The target is 6-carboxy-5,6,7,8-tetrahydropterin synthase from Candidatus Thioglobus sp.

Target sequence: MFVLKIVTDFASAHSLRDYPGDCARLHGHNWTVEMLVESEVLNDVGIAIDFREIKKQTKAVAKRLDHQYLNDIAPFDKLNPTAENIAKYFYEEVGQLINNQDVRVREVIIWETSRASVSYSQGKS

Starting nanobody (VHH) binder, numbered sequentially along the chain: QVQLVESGGGLVQAEGSLRLSCLVSGDISSIVGMGWYRQAPGKQREFVARISAYDYIDYADSVRGRFTISKDNSKKTLYLQMGSLQPEDTAVYYCRLNSRREYWGQGTQVTVSS

Here is the predicted structure of the unmutated complex.
Amino acid sequence: MFVLKIVTDFASAHSLRDYPGDCARLHGHNWTVEMLVESEVLNDVGIAIDFREIKKQTKAVAKRLDHQYLNDIAPFDKLNPTAENIAKYFYEEVGQLINNQDVRVREVIIWETSRASVSYSQGKS
Amino acid sequence: QVQLVESGGGLVQAEGSLRLSCLVSGDISSIVGMGWYRQAPGKQREFVARISAYDYIDYADSVRGRFTISKDNSKKTLYLQMGSLQPEDTAVYYCRLNSRREYWGQGTQVTVSS
């Protein structure tokens, strides 16, 4: 099993609905996205998937959120824009773009700050 | 196992409409998205439309404004409403389901006559 990782980022503002602390007020983060992709298969050059492809698709999803107030854009106009929901969002949206018979998104790690992160992955099927 | 069965294809005159259906059966608990692809004779399979788990919708430029993708979760069915059909839309249309694995249907033929 090979696990490939790329790292990218985006900047956005959010507020947490129904939260009893300061995060209920408008504030921003420079979010770091770690995208982990797995494969058991290498091509004839010994590559599972090009890092540029993972980065391209991850950045395409990040661009939807970048320089936005997340609470105003789908799905976060209804879904609370927590780090957990953002991690799941990247997992599913990048997975839709890159998953195939050989390659799939394994895990997404979202850093809210340099010291706090959330990981999302689906359990064993 | 997941199975996909397309239906609704057929012969239609130019400027006509068709609605394709894709019935999904099996365990769909981990779906990340669904979509439609097509393959014309002698050509590579090409993207037509997709809808993500968060209802983010994307279309190929050649069909934007003419085709509408939708889903009905209660019926486990993905739809493609095709309007203003042209002869270049003639192809076998495939349903794709994306989860921890990708799944493909067997396809349904759409033929558009001038």

All structures, and all effects on binding, are computed rather than measured.

## Candidate 1: Y54S

The Y54S variant is compared with the parent sequence, initially the starting design, and its predicted binding is about equivalent. In CDR2, binder Y54 rests against target P75, Y89, E92 and E93. Serine gives up this packing but hydrogen-bonds to target E92 through both backbone and side chain. These bonds may offset the missing ring, although several neighboring contacts also shift. The replacement is not kept.

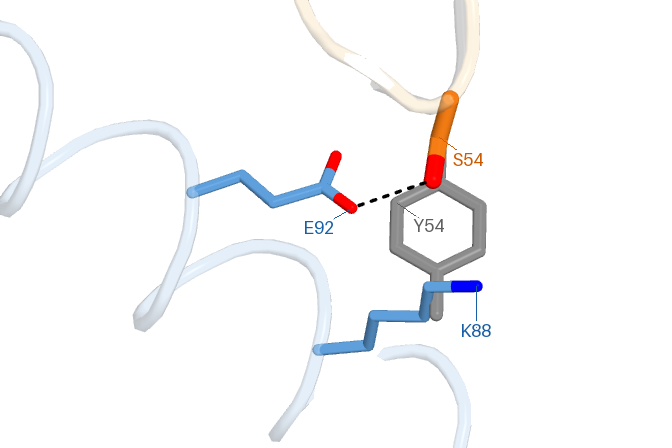
Y54S near target K88 and E92, with the old binder laid onto the new pose, the old side chain gray, the new one orange and target residues blue. Dashes in these pictures mark polar contacts in a single prediction; the text goes by what most predictions agree on, which may be fewer bonds.

## Candidate 2: S29F

With the parent sequence as the baseline, S29F sharply lowers predicted affinity. Binder S29, in CDR1, has no stable contact with the target, yet the variant cannot be placed reliably. No lost contact explains this, though a bulky aromatic ring might disturb the loop's shape.

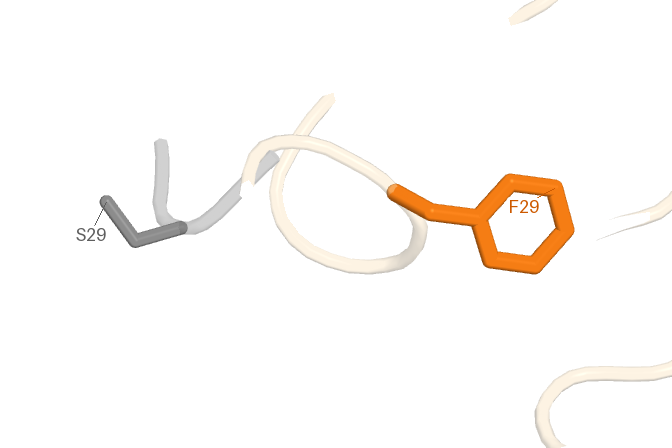
S29F laid onto the earlier design's pose, with no target residue close enough to draw.

## Candidate 3: G33A

For G33A, predicted affinity is diminished versus the parent sequence. The backbone of binder G33, in CDR1, hydrogen-bonds to target Q96, whereas the alanine variant has no dependable binding pose. This close approach may require glycine's small size or backbone freedom.

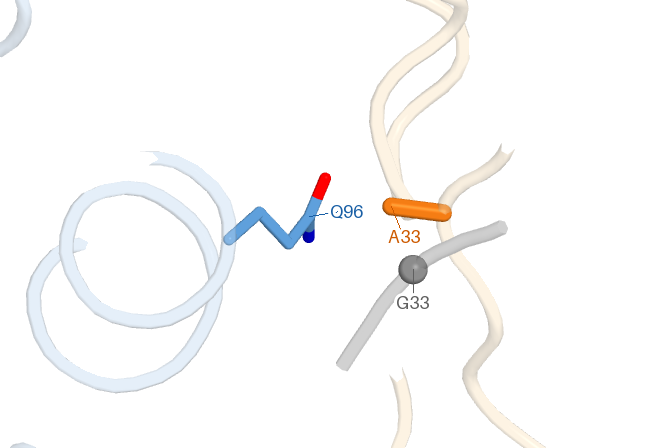
G33A beside target Q96.

## Candidate 4: S99N

Assessed against the parent sequence, the S99N variant is predicted to bind better. Both residues at this CDR3 position form a backbone hydrogen bond to target N99, so the differences lie elsewhere. Binder N98 gains packing against target Q96 and N99, and binder Y54 gains a backbone hydrogen bond to target E93. Binder V32 and E102 lose their packing against target E92 and Q101, respectively. Asparagine may act indirectly, by adjusting how the loop sits. S99N is carried forward.

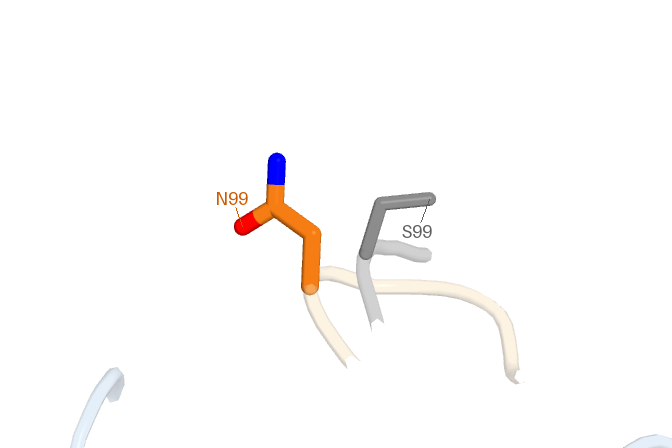
S99N, with no target residue near enough to be shown.

## Candidate 5: I51Y

Relative to the parent sequence, which now contains S99N, I51Y lowers computed affinity. Binder I51, in CDR2, makes a backbone hydrogen bond to target Q96, which tyrosine only grazes. A like-charge approach between binder R101 and target R104 also disappears, without rescuing the variant. The larger ring may fit poorly at the base of CDR2.

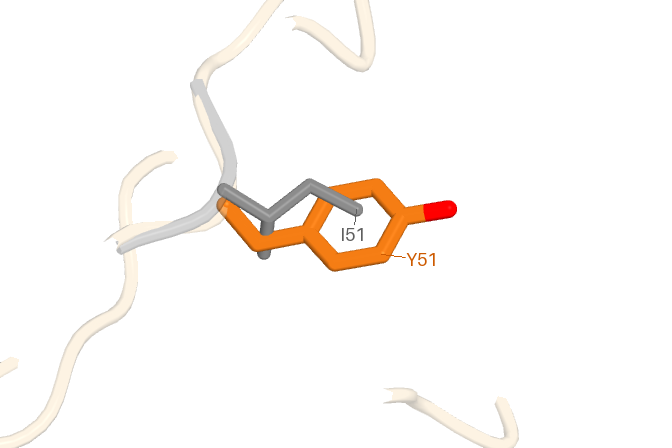
I51Y, with no target residue within drawing range.

## Candidate 6: Y56N/R101K

For Y56N/R101K, modelled affinity falls below that of the parent sequence. In CDR2, asparagine keeps tyrosine's packing against target R64 and adds a hydrogen bond to target E93. In CDR3, binder R101 lies near the similarly charged target R104, whereas lysine makes no persistent contact. Binder R100 gains packing against target Q122, but binder N98 loses its hold on target Q96, and binder N99 loses its backbone bond to target N99. These losses may outweigh the gains, but neither replacement can be blamed individually.

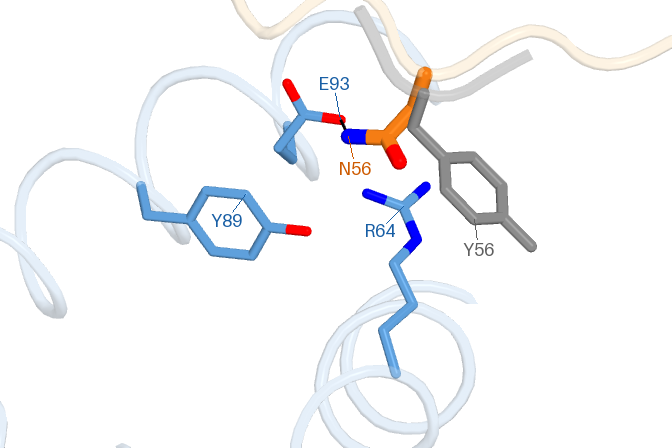
Y56N with target R64, Y89 and E93.

## Candidate 7: I28V

The I28V variant is weighed against the parent sequence, and its binding is predicted to be about the same. Neither residue at this CDR1 position consistently touches the target, so removing one methyl group plausibly matters little. The parent sequence keeps isoleucine.

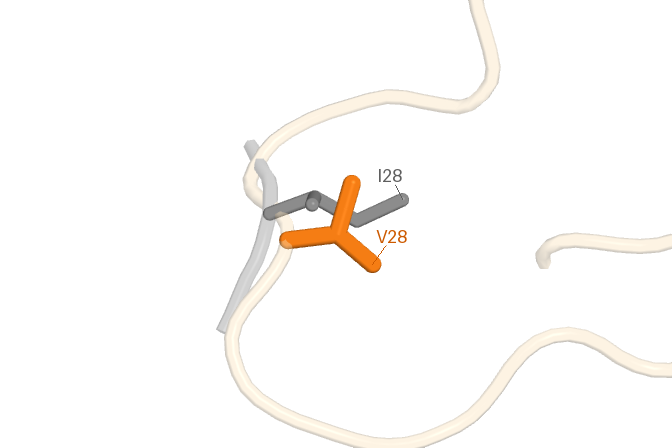
I28V, with no target residue close enough to appear.

## Candidate 8: V32F/E102D

With the parent sequence as the baseline, V32F/E102D raises predicted affinity. Binder V32, in CDR1, has no stable target contact in the parent, whereas phenylalanine lies against target Y91, E92, G95, Q96 and Q122. Because target G95 lacks a side chain, it probably leaves room for a ring on the helix surface. In CDR3, aspartate packs against target N100 as glutamate does. Binder Y54 and N98 give up hydrogen bonds to target E93 and Q96, respectively, and binder N98 stops packing against target N99.

The aromatic packing is a plausible source of the gain, but neither replacement is tested alone. Both are carried forward.

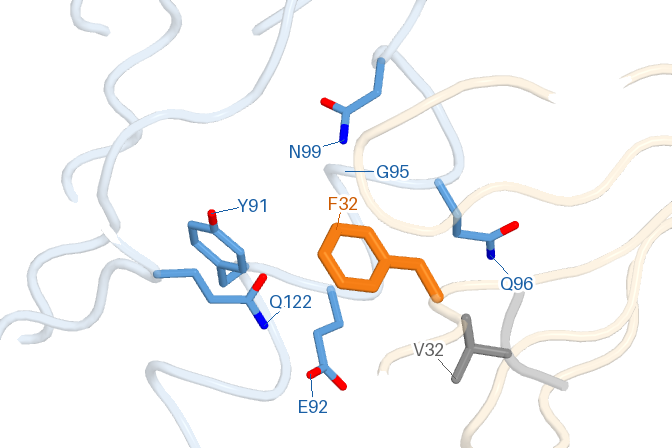
V32F among target Y91, E92, G95, Q96, N99 and Q122.

## Candidate 9: R100H

For R100H, predicted affinity is greatly diminished versus the parent sequence. Binder R100, in CDR3, forms a salt bridge with target E38 and hydrogen-bonds to target Y91 and the V105 backbone. It also packs against target R104 despite their shared charge. Histidine packs against and hydrogen-bonds to target Y91 and Q122, but loses the other partners. Being shorter and mostly neutral, it probably lacks the reach and charge this site favors.

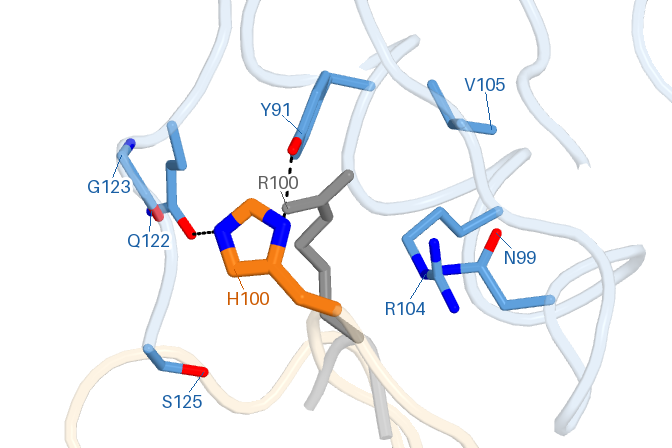
R100H with surrounding target residues, including Y91, R104, V105 and Q122.

## Candidate 10: Y54Q/Y56K

Compared with the parent sequence, the Y54Q/Y56K variant is predicted to bind far worse. Binder Y54 covers target P75, Y89, E92 and E93 and hydrogen-bonds to E92, while binder Y56 leans on target R64. Without these CDR2 rings, no reliable pose emerges. Since Y54S was tolerated in an earlier parent, a positive lysine near target R64 is a reasonable suspect, but the two effects cannot be separated.

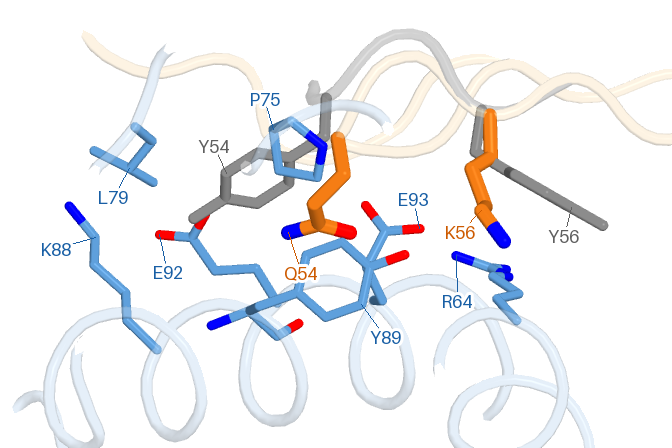
Y54Q/Y56K laid onto the earlier design's pose, near target residues including R64, P75, Y89, E92 and E93.

## Candidate 11: R96K

Relative to the parent sequence, R96K raises computed affinity. Binder R96, in CDR3, hydrogen-bonds to the backbone of target Q96 and N99, while lysine has no lasting target contact. Further along the loop, binder R101 and D102 each gain a hydrogen bond to target Q101. The smaller charged group may let CDR3 settle more favorably. R96K is carried forward.

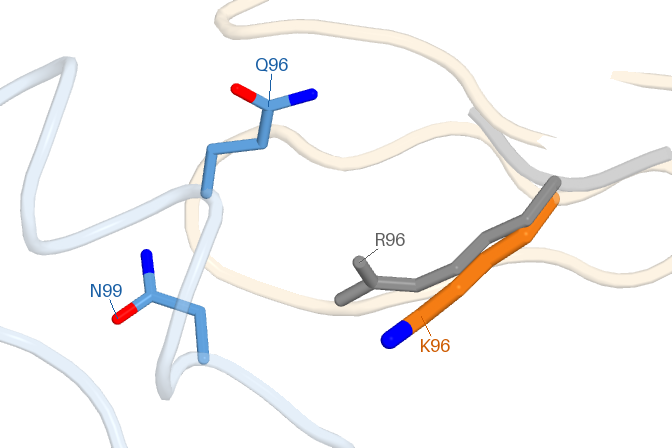
R96K with target Q96 and N99.

## Candidate 12: I51V

For I51V, predicted affinity stays near that of the parent sequence. Binder I51 now only brushes target Q96, and valine restores the backbone hydrogen bond to it. Meanwhile, binder R100 loses its bond to the target V105 backbone. These changes may cancel, and a similar branched side chain appears easier to accommodate than tyrosine. The replacement is not adopted.

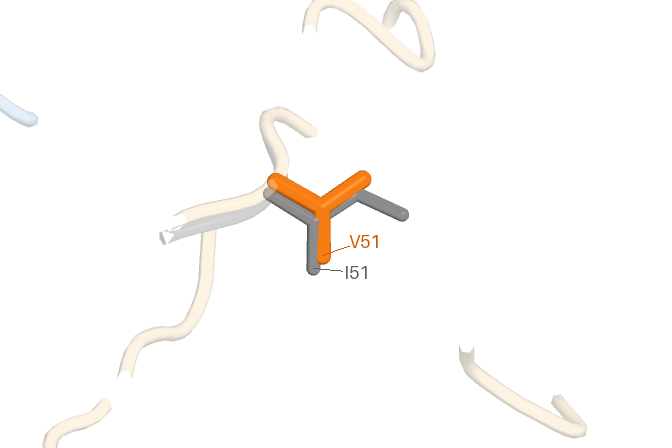
I51V, with no target residue near enough to draw.

## Candidate 13: Y56D

The Y56D variant is assessed against the parent sequence, and its modelled binding is far worse. Like tyrosine, aspartate at this CDR2 position packs against target R64, and it adds a salt bridge there. However, it also sits close to the negatively charged target E93. Repulsion, the cost of stripping water from a carboxylate and the loss of the ring may together outweigh the new ion pair.

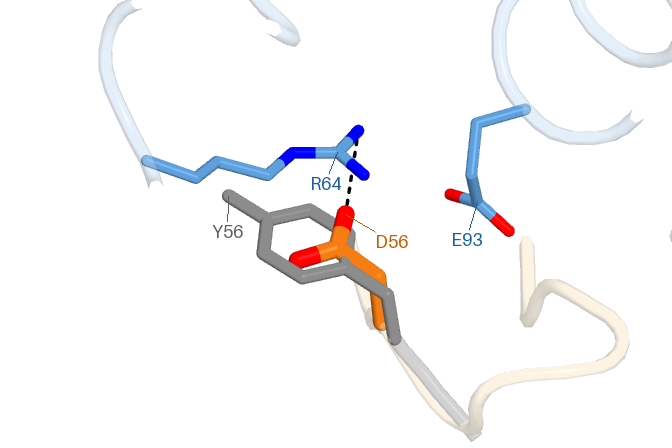
Y56D with target R64 and E93.

## Candidate 14: N99Q

With the parent sequence as the baseline, N99Q lowers expected affinity. Glutamine preserves this CDR3 position's backbone hydrogen bond to target N99. Binder N98 gains a bond to the target Q96 backbone, while binder R100 loses its bond to the target V105 backbone. I51V loses that same bond without a net penalty, so the contacts do not fully explain the decline. The longer amide may suit the loop less well.

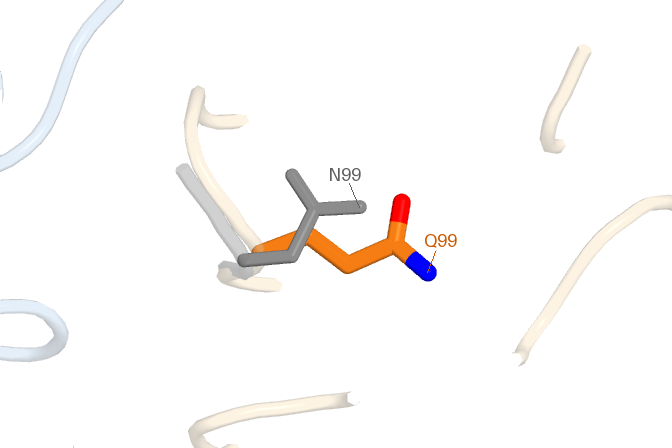
N99Q, with no target residue within drawing range.

## Candidate 15: D102N

For D102N, predicted affinity is diminished versus the parent sequence. Binder D102, in CDR3, packs against target N100 and hydrogen-bonds to target Q101 through backbone and side chain. Asparagine keeps the packing but trades those bonds for one to the target N99 backbone. Binder N98 and R101 also lose their bonds to target N99 and Q101, respectively. As the two side chains are similar in size, the carboxylate probably helps organize this network.

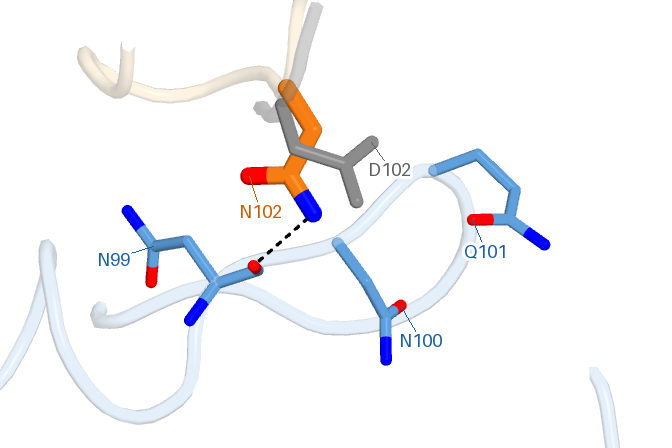
D102N beside target N99, N100 and Q101.

## Candidate 16: I51Y/N99Y

Set against the parent sequence, the I51Y/N99Y variant is predicted to bind far worse. In the parent, binder I51 in CDR2 lightly touches target Q96, and binder N99 in CDR3 makes a backbone hydrogen bond to target N99. The variant's placement is too uncertain to assign contacts. I51Y alone was unfavorable in an earlier parent, and another bulky ring may add strain, but the effect of N99Y is not isolated.

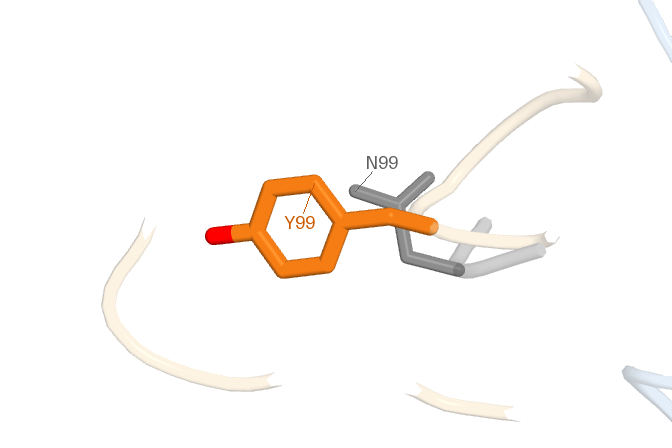
N99Y laid onto the earlier design's pose, with no target residue close enough to show.

## Final design and predicted preferences

The best design is candidate 11, which carries V32F/R96K/S99N/E102D. It is predicted to bind far better than the starting nanobody, and its interface is modelled with confidence.

Final sequence: QVQLVESGGGLVQAEGSLRLSCLVSGDISSIFGMGWYRQAPGKQREFVARISAYDYIDYADSVRGRFTISKDNSKKTLYLQMGSLQPEDTAVYYCKLNNRRDYWGQGTQVTVSS

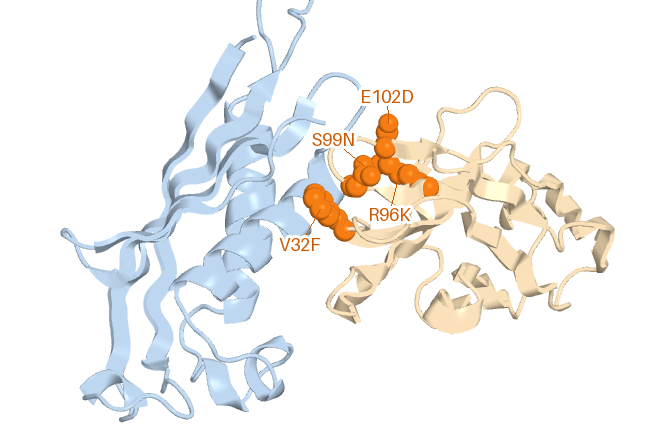
The whole final complex, with the target pale blue, the binder pale orange and side chains that differ from the start as orange spheres.

On the target's helical surface, the predictions favor aromatic packing. Binder F32, introduced together with D102, covers the area around target G95. Binder Y56 rests on target R64, and binder Y54 spans target P75, Y89, E92 and E93, although serine was tolerated there in the starting design. Binder R50 and S52 contact target L97 and E93, respectively, but were never varied.

In CDR3, the predictions favor polar side chains of specific length and charge. Arginine at binder position 100 reaches target E38, Y91 and V105, while aspartate at binder position 102 joins binder R101 in bonding to target Q101. Asparagine is preferred at binder position 99 and lysine at 96, apparently for their effects on the surrounding loop.

The predictions disfavor bulky rings at binder positions 29 and 51, alanine at 33, aspartate at 56, glutamine at 99, histidine at 100 and asparagine at 102, as well as the pairs Y54Q/Y56K, Y56N/R101K and I51Y/N99Y.